Biochemist: The target is the phage major tail tube protein from Aliarcobacter: MQNIKGHVNNHVTLYIEGMGFLGVGTFKTPDLVWKKAKFTGAAGEYERVYGAVEQLKASATIEVTNPIIYSSFANMDNASLTFATAINKENQDVTAERNVIKGSFDIKIDERKNGEIYKISLELSPQYWFQEVGGIPQVEIDMLGNIVKVQGRDILEKTRKALELF

The starting minibinder is: SGIQDQSFDAYAKKASPKNAKKMRKLFKKLMKYFRRGSIKKLKKFLKKVKKIRRKVIKNADKYSDEEYDNVMLLLNVLILLAVIFIPELQ

This is the structural model for those sequences.
Amino acid sequence: MQNIKGHVNNHVTLYIEGMGFLGVGTFKTPDLVWKKAKFTGAAGEYERVYGAVEQLKASATIEVTNPIIYSSFANMDNASLTFATAINKENQDVTAERNVIKGSFDIKIDERKNGEIYKISLELSPQYWFQEVGGIPQVEIDMLGNIVKVQGRDILEKTRKALELF
Amino acid sequence: SGIQDQSFDAYAKKASPKNAKKMRKLFKKLMKYFRRGSIKKLKKFLKKVKKIRRKVIKNADKYSDEEYDNVMLLLNVLILLAVIFIPELQ
Repeated sequence: MQNIKGHVNNHVTLYIEGMGFLGVGTFKTPDLVWKKAKFTGAAGEYERVYGAVEQLKASATIEVTNPIIYSSFANMDNASLTFATAINKENQDVTAERNVIKGSFDIKIDERKNGEIYKISLELSPQYWFQEVGGIPQVEIDMLGNIVKVQGRDILEKTRKALELF
Repeated sequence: SGIQDQSFDAYAKKASPKNAKKMRKLFKKLMKYFRRGSIKKLKKFLKKVKKIRRKVIKNADKYSDEEYDNVMLLLNVLILLAVIFIPELQ
């Protein structure tokens, strides 16, 4: 239900480390999905979480006037992108949601018209994902460091220590 | 001007000349405070832009739908960039 005084349309703001603000658009956060294995017990089949999350995938669409994002594409697995949006509160205050993605991305560019804003689509392959709402961390996943933190809980701490023994 | 200035200006041009000029000035202040590392001024800037945003929402009836959307997009960008630039709010 919209506010009768005015609708607030909260686009995602894209900032890229080393390059700066590029534009606004939409951002789809990665899904949090545990890897599972199926087992057969005496009473039948069941599933258990298998100590890891599924491959992270995210996507975005950004409106730009310049294809400068190719410079960040050349960073291969070392790109760092920040997608920020405003979350409106009941009293019309604003809380920021910030997603930091480190990894690689693929680019798809819509047909361009000279001198006009056009849309690019990003398919992101995060090795690292951090989400913060109002300054409070919600998710931190580091695929290379075997870190999965959800609202402050370090879920893979024991698994990391066990792997270091071997 | 730099690539960030060009990117912001592409959106500012969609607003009325008066509002576009105001938004460009705010963006230049934001970038100046960021480049200098002036956290105190960044926090003051964030408060100022949030106040402007609240005023625009309160007075939404005085804007055309298109101008309201243009101004709100620019104010959101300014706020979100300021949040990104302030380490203790990250």

Structural biologist: Every structure and binding outcome here comes from prediction, not measurement.

Biochemist: In the binder's third helix, R53 hydrogen-bonds to target N88 and lies against V94. In its fourth, L80 nestles among target T13, A84, T85 and A96. What affinity change is expected for R53Q/L80F?

Structural biologist: A large decrease, with no reliable bound arrangement predicted. Glutamine may be too short or phenylalanine too bulky, but the pair can't be separated.

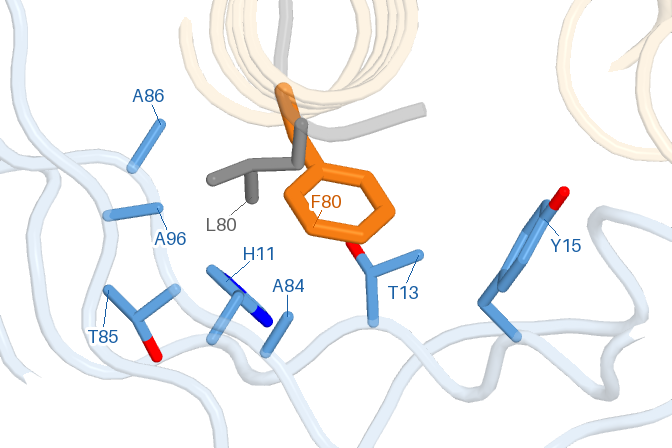
L80F near target T13, A84, T85 and A96, with the old side chain gray, the new one orange and target residues blue. Dashes in these pictures mark polar contacts in a single prediction; the discussion ignores those that don't recur across predictions.

Biochemist: Does R53V alone, at the position touching target N88 and V94, disrupt association?

Structural biologist: Yes, predicted association is severely disrupted. Valine makes no lasting contact, and binder R54 loses its salt bridge to target D93. Arginine's long polar reach probably helps secure this helix.

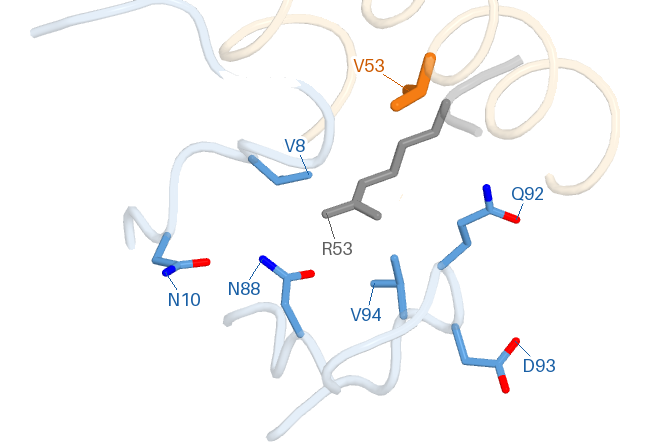
R53V near target N88, D93 and V94.

Biochemist: Binder K14, in the first helix, only grazes target I117. Does K14T make the complex less stable?

Structural biologist: Yes, it is predicted to be less stable. Threonine has no consistent partner, and binder Q4, S7 and F8 lose contacts at target F21 and L22. Its branched side chain may unsettle the helix.

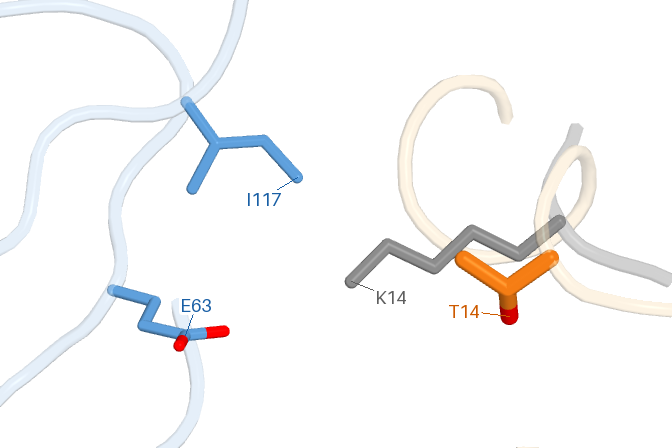
K14T near target E63 and I117.

Biochemist: Binder Y11 covers target F21, G23 and V24 and hydrogen-bonds to the V24 and E63 backbone, while binder I79 touches target V94. Does Y11K/I79V give better affinity than the incumbent, still the starting design?

Structural biologist: No, predicted affinity is far poorer, and no convincing pose emerges. Lysine seems a poor replacement for a ring that both packs and hydrogen-bonds, though I79V could contribute.

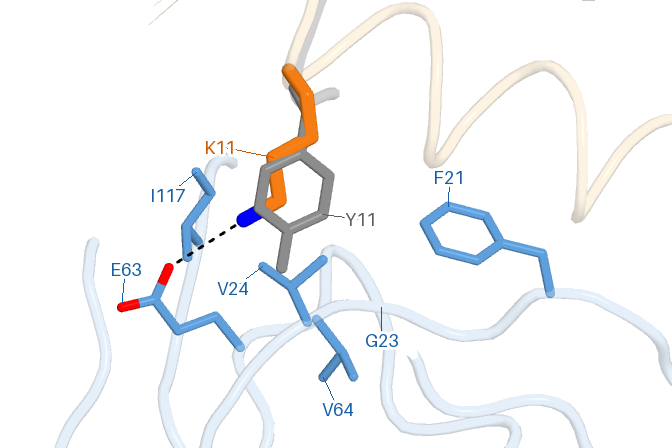
Y11K near target F21, G23, V24 and E63.

Biochemist: Imagine changing only R53K, again beside target N88 and V94. How would affinity compare?

Structural biologist: It is computed to be much lower. Lysine just brushes target V94 and lacks the N88 bond, while binder N76 loses its bond to target N10. Positive charge apparently isn't enough without arginine's length and broad hydrogen-bonding tip.

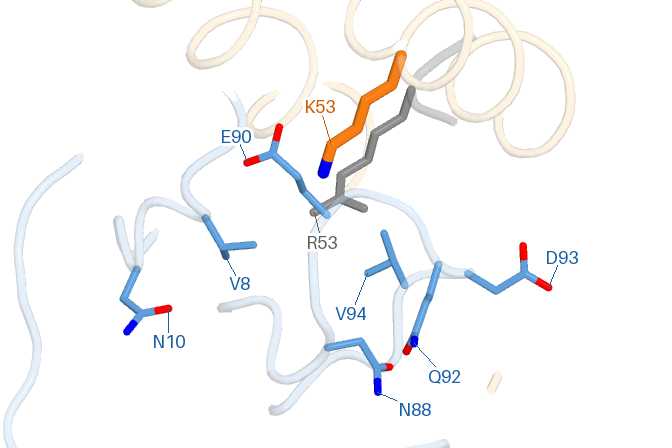
R53K near target N10, N88 and V94.

Biochemist: In the fourth helix, binder L81 rests on target Y15 and F21, and P87 has no regular contact. Does L81R/P87S outperform the incumbent?

Structural biologist: It does in the predictions, and becomes the incumbent. R81 keeps Y15 but not F21, and S87 lightly touches target R98. Removing proline may relax the helix end, although neither mutation is isolated.

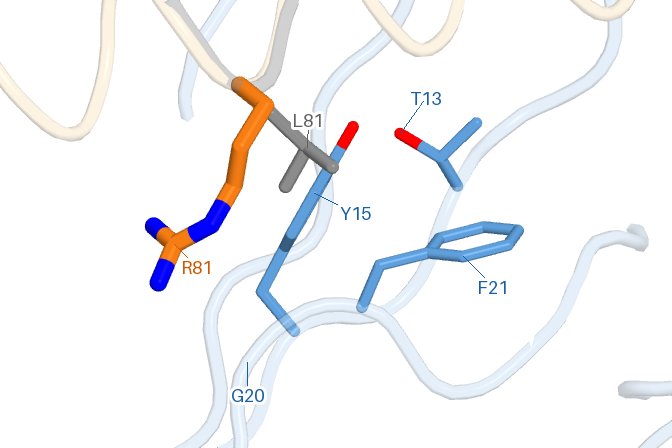
L81R near target Y15 and F21.

Biochemist: Binder Y68 hydrogen-bonds to the backbone of target G6 and H7, and L80 sits against target T13, A84, T85 and A96. What is expected from Y68G/L80Y?

Structural biologist: A large drop in predicted affinity, with no dependable placement of the binder. Glycine removes the bonding side chain and may loosen the helix, while tyrosine could crowd leucine's site.

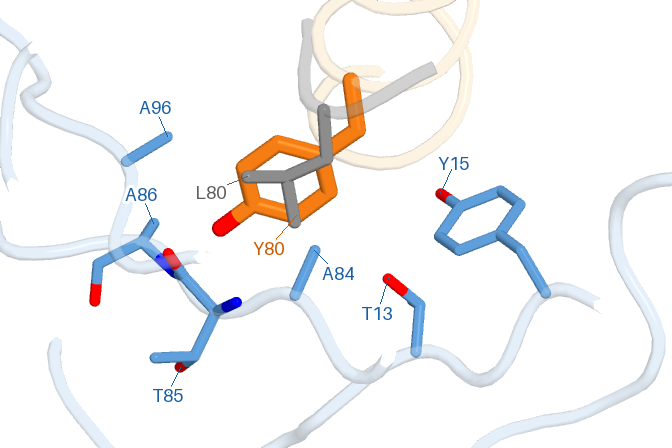
L80Y near target T13, A84, T85 and A96.

Biochemist: Binder Q4 lies on target G20 and F21, hydrogen-bonding to the F21 backbone, and binder N76 bonds to target N10. Does Q4R/N76L disrupt association?

Structural biologist: Yes, badly, in the model. R4 only skims target M19, and L76 sits loosely among target N9, H11, A86 and V94. Binder R53 also loses its hydrogen bonds. Both original amides probably suit their polar partners better.

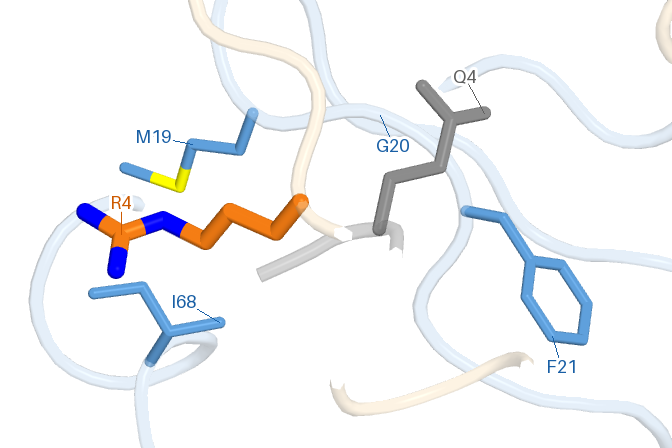
Q4R near target M19, G20 and F21.

Biochemist: Binder D5, in the first helix, makes no sustained target contact. Does D5E destabilize the complex?

Structural biologist: No, predicted stability rises, so D5E joins L81R/P87S in the incumbent. E5 also stays clear of the target, but binder Y11 regains a bond to the target V24 backbone that L81R/P87S had lost. Glutamate's greater helix preference may help indirectly.

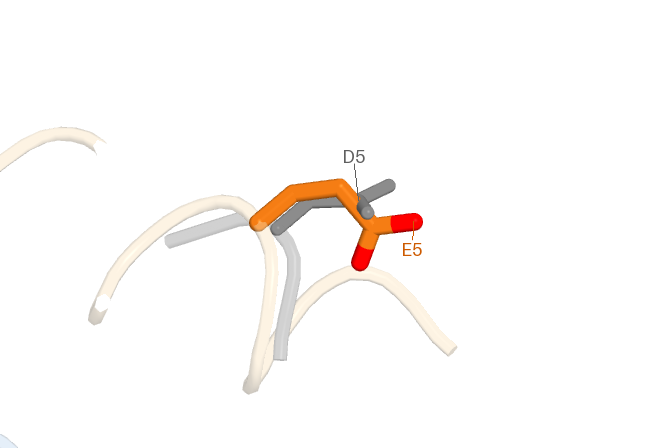
D5E, with no target residue close enough to draw.

Biochemist: Binder R54 leans on target Q92 and forms a salt bridge with D93, while binder S64, in a loop, has no stable contact. Does R54S/S64G improve affinity?

Structural biologist: No, modelled affinity is poorer. S54 only brushes target N91 and Q92, and G64 grazes target K5. Losing the salt bridge is a plausible cause, though a floppier loop might also matter.

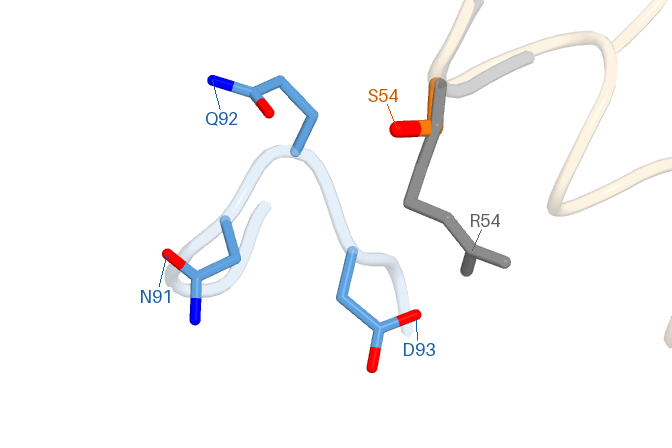
R54S near target N91, Q92 and D93.

Biochemist: Binder R53 now bonds to target N10 and N88 and touches V94. Binder N76 bonds to target N10 and touches A86. How would R53P/N76S compare with the incumbent?

Structural biologist: Its expected affinity is much lower. P53 retains only target V94, and S76 bonds to target N9 instead. Proline can't supply arginine's hydrogen bonds and may distort the helix, but the serine's share is unknown.

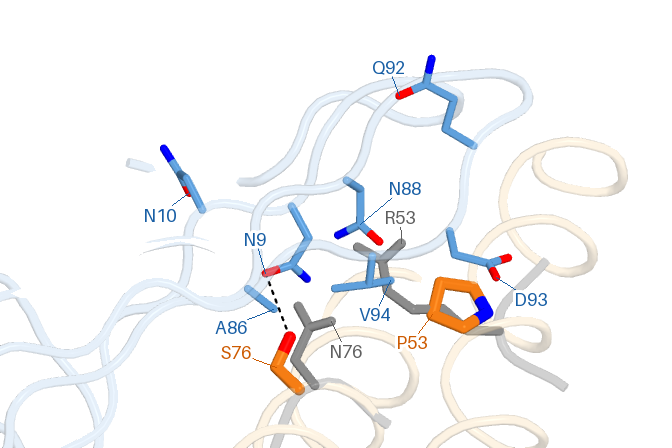
R53P/N76S near target N9, N10, N88 and V94.

Biochemist: Binder F34, in the second helix, has no persistent contact, and R81 rests on target Y15. Does F34H/R81L outperform the incumbent?

Structural biologist: Yes, it is predicted to bind better, and both mutations carry forward. H34 just reaches target Y15, and the restored L81 contacts both Y15 and F21. Binder F8 and F85 also recover their packing on those rings. Leucine plausibly suits this aromatic patch, hinting that P87S drove the earlier gain, but H34 could contribute here.

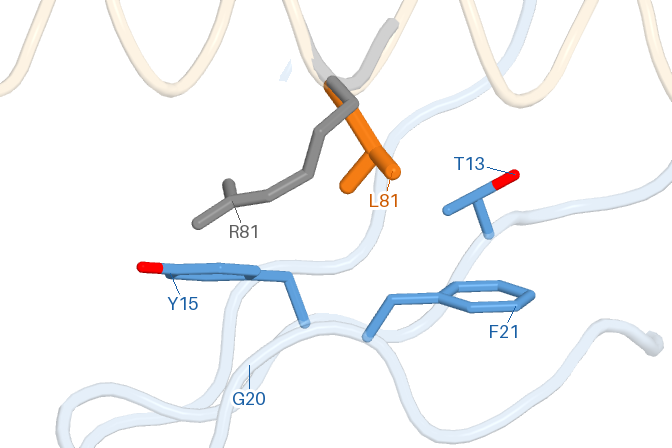
R81L near target Y15 and F21.

Biochemist: Binder K14 skims target I117, and binder L73 sits against target H11 and V24. What affinity change is expected for K14M/L73K?

Structural biologist: A large predicted decrease. M14 touches target N114 and I117 only lightly, and K73 makes scant contact with H11 and V24. A charge may be unwelcome where leucine packed, though losing K14 could also hurt.

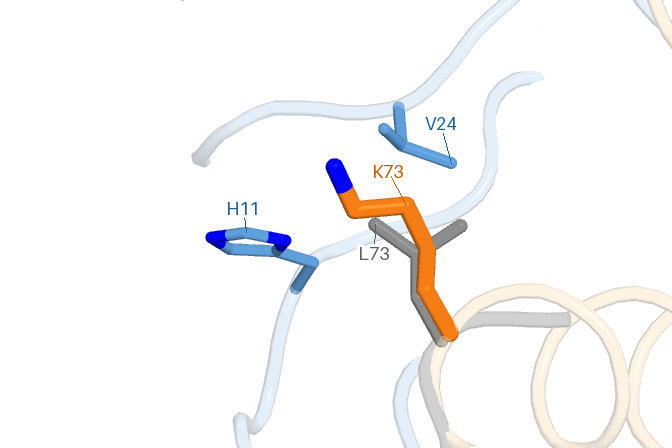
L73K near target H11 and V24.

Biochemist: Binder Q4 touches target G20 and bonds to the F21 backbone. Does Q4F disrupt association?

Structural biologist: Yes, predicted association is greatly weakened. The ring lies on target M19 and G20 but can't form that hydrogen bond, and distant binder K50 lets go of target V94. The polar anchor seems worth more than extra hydrophobic surface.

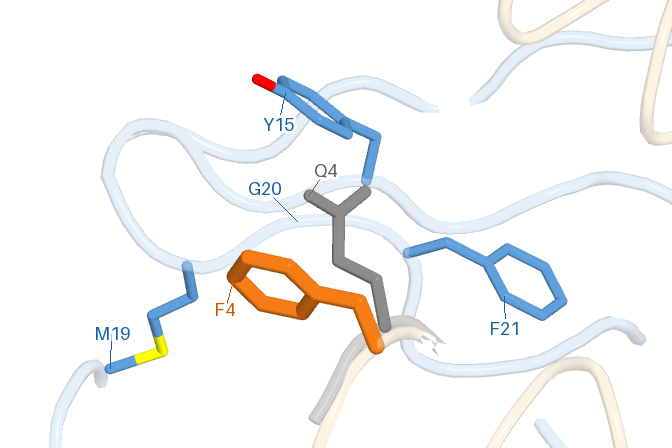
Q4F near target M19, G20 and F21.

Biochemist: In this incumbent, binder R53 bonds to target N88 and contacts V94. Does R53Y make the complex less stable?

Structural biologist: Yes, computed stability falls. Tyrosine keeps V94 but bonds to target N10 instead, and binder I57 and K58 lose target Q92. Its length and hydroxyl may partly stand in for arginine, but like valine, lysine and proline it lacks the N88 bond.

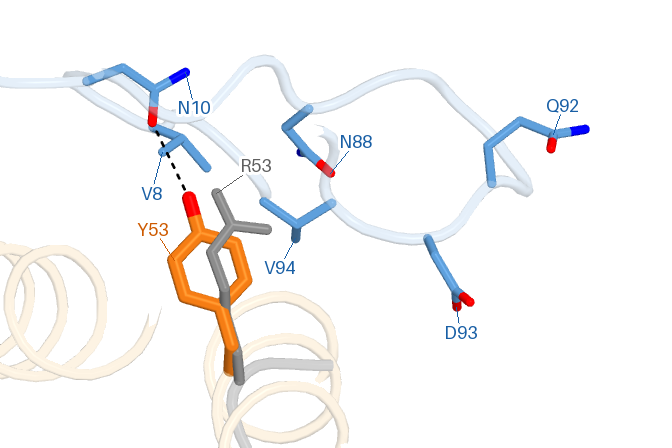
R53Y near target N10, N88, Q92 and V94.

Biochemist: Which design is best overall?

Structural biologist: The one carrying D5E/F34H/P87S, with leucine back at 81. It is predicted to bind far better than the start, with a confidently modelled interface: SGIQEQSFDAYAKKASPKNAKKMRKLFKKLMKYHRRGSIKKLKKFLKKVKKIRRKVIKNADKYSDEEYDNVMLLLNVLILLAVIFISELQ

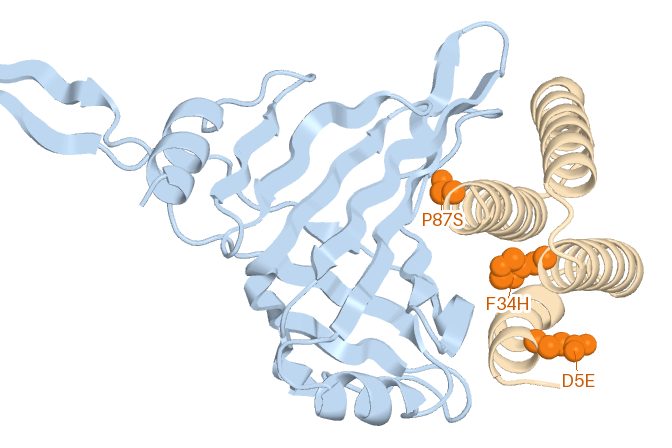
The final complex, with the target pale blue, the binder pale orange and side chains that differ from the start as orange spheres.

Biochemist: What does this target want from a binder?

Structural biologist: The predictions favor hydrophobic packing bordered by specific polar contacts. The clearest preferences are binder R53, reaching target N88, and binder Q4, bonding to the target F21 backbone. Lysine at 14 also beats threonine.

Paired mutations suggest, less firmly, keeping binder Y11 and Y68 for backbone hydrogen bonds, N76 for target N10, and R54 for target D93. They also point to leucines at 73, 80 and 81, against target V24, the patch around A84, and the Y15 and F21 rings. At the margins, the predictions favor glutamate at 5 and, tentatively, serine at 87, which ends up hydrogen-bonding to target R98.

They argue against replacing the polar anchors with hydrophobic side chains or treating lysine as arginine's equal at 53. Aromatic rings at 80 and lysine at 11 or 73 are probably best avoided too.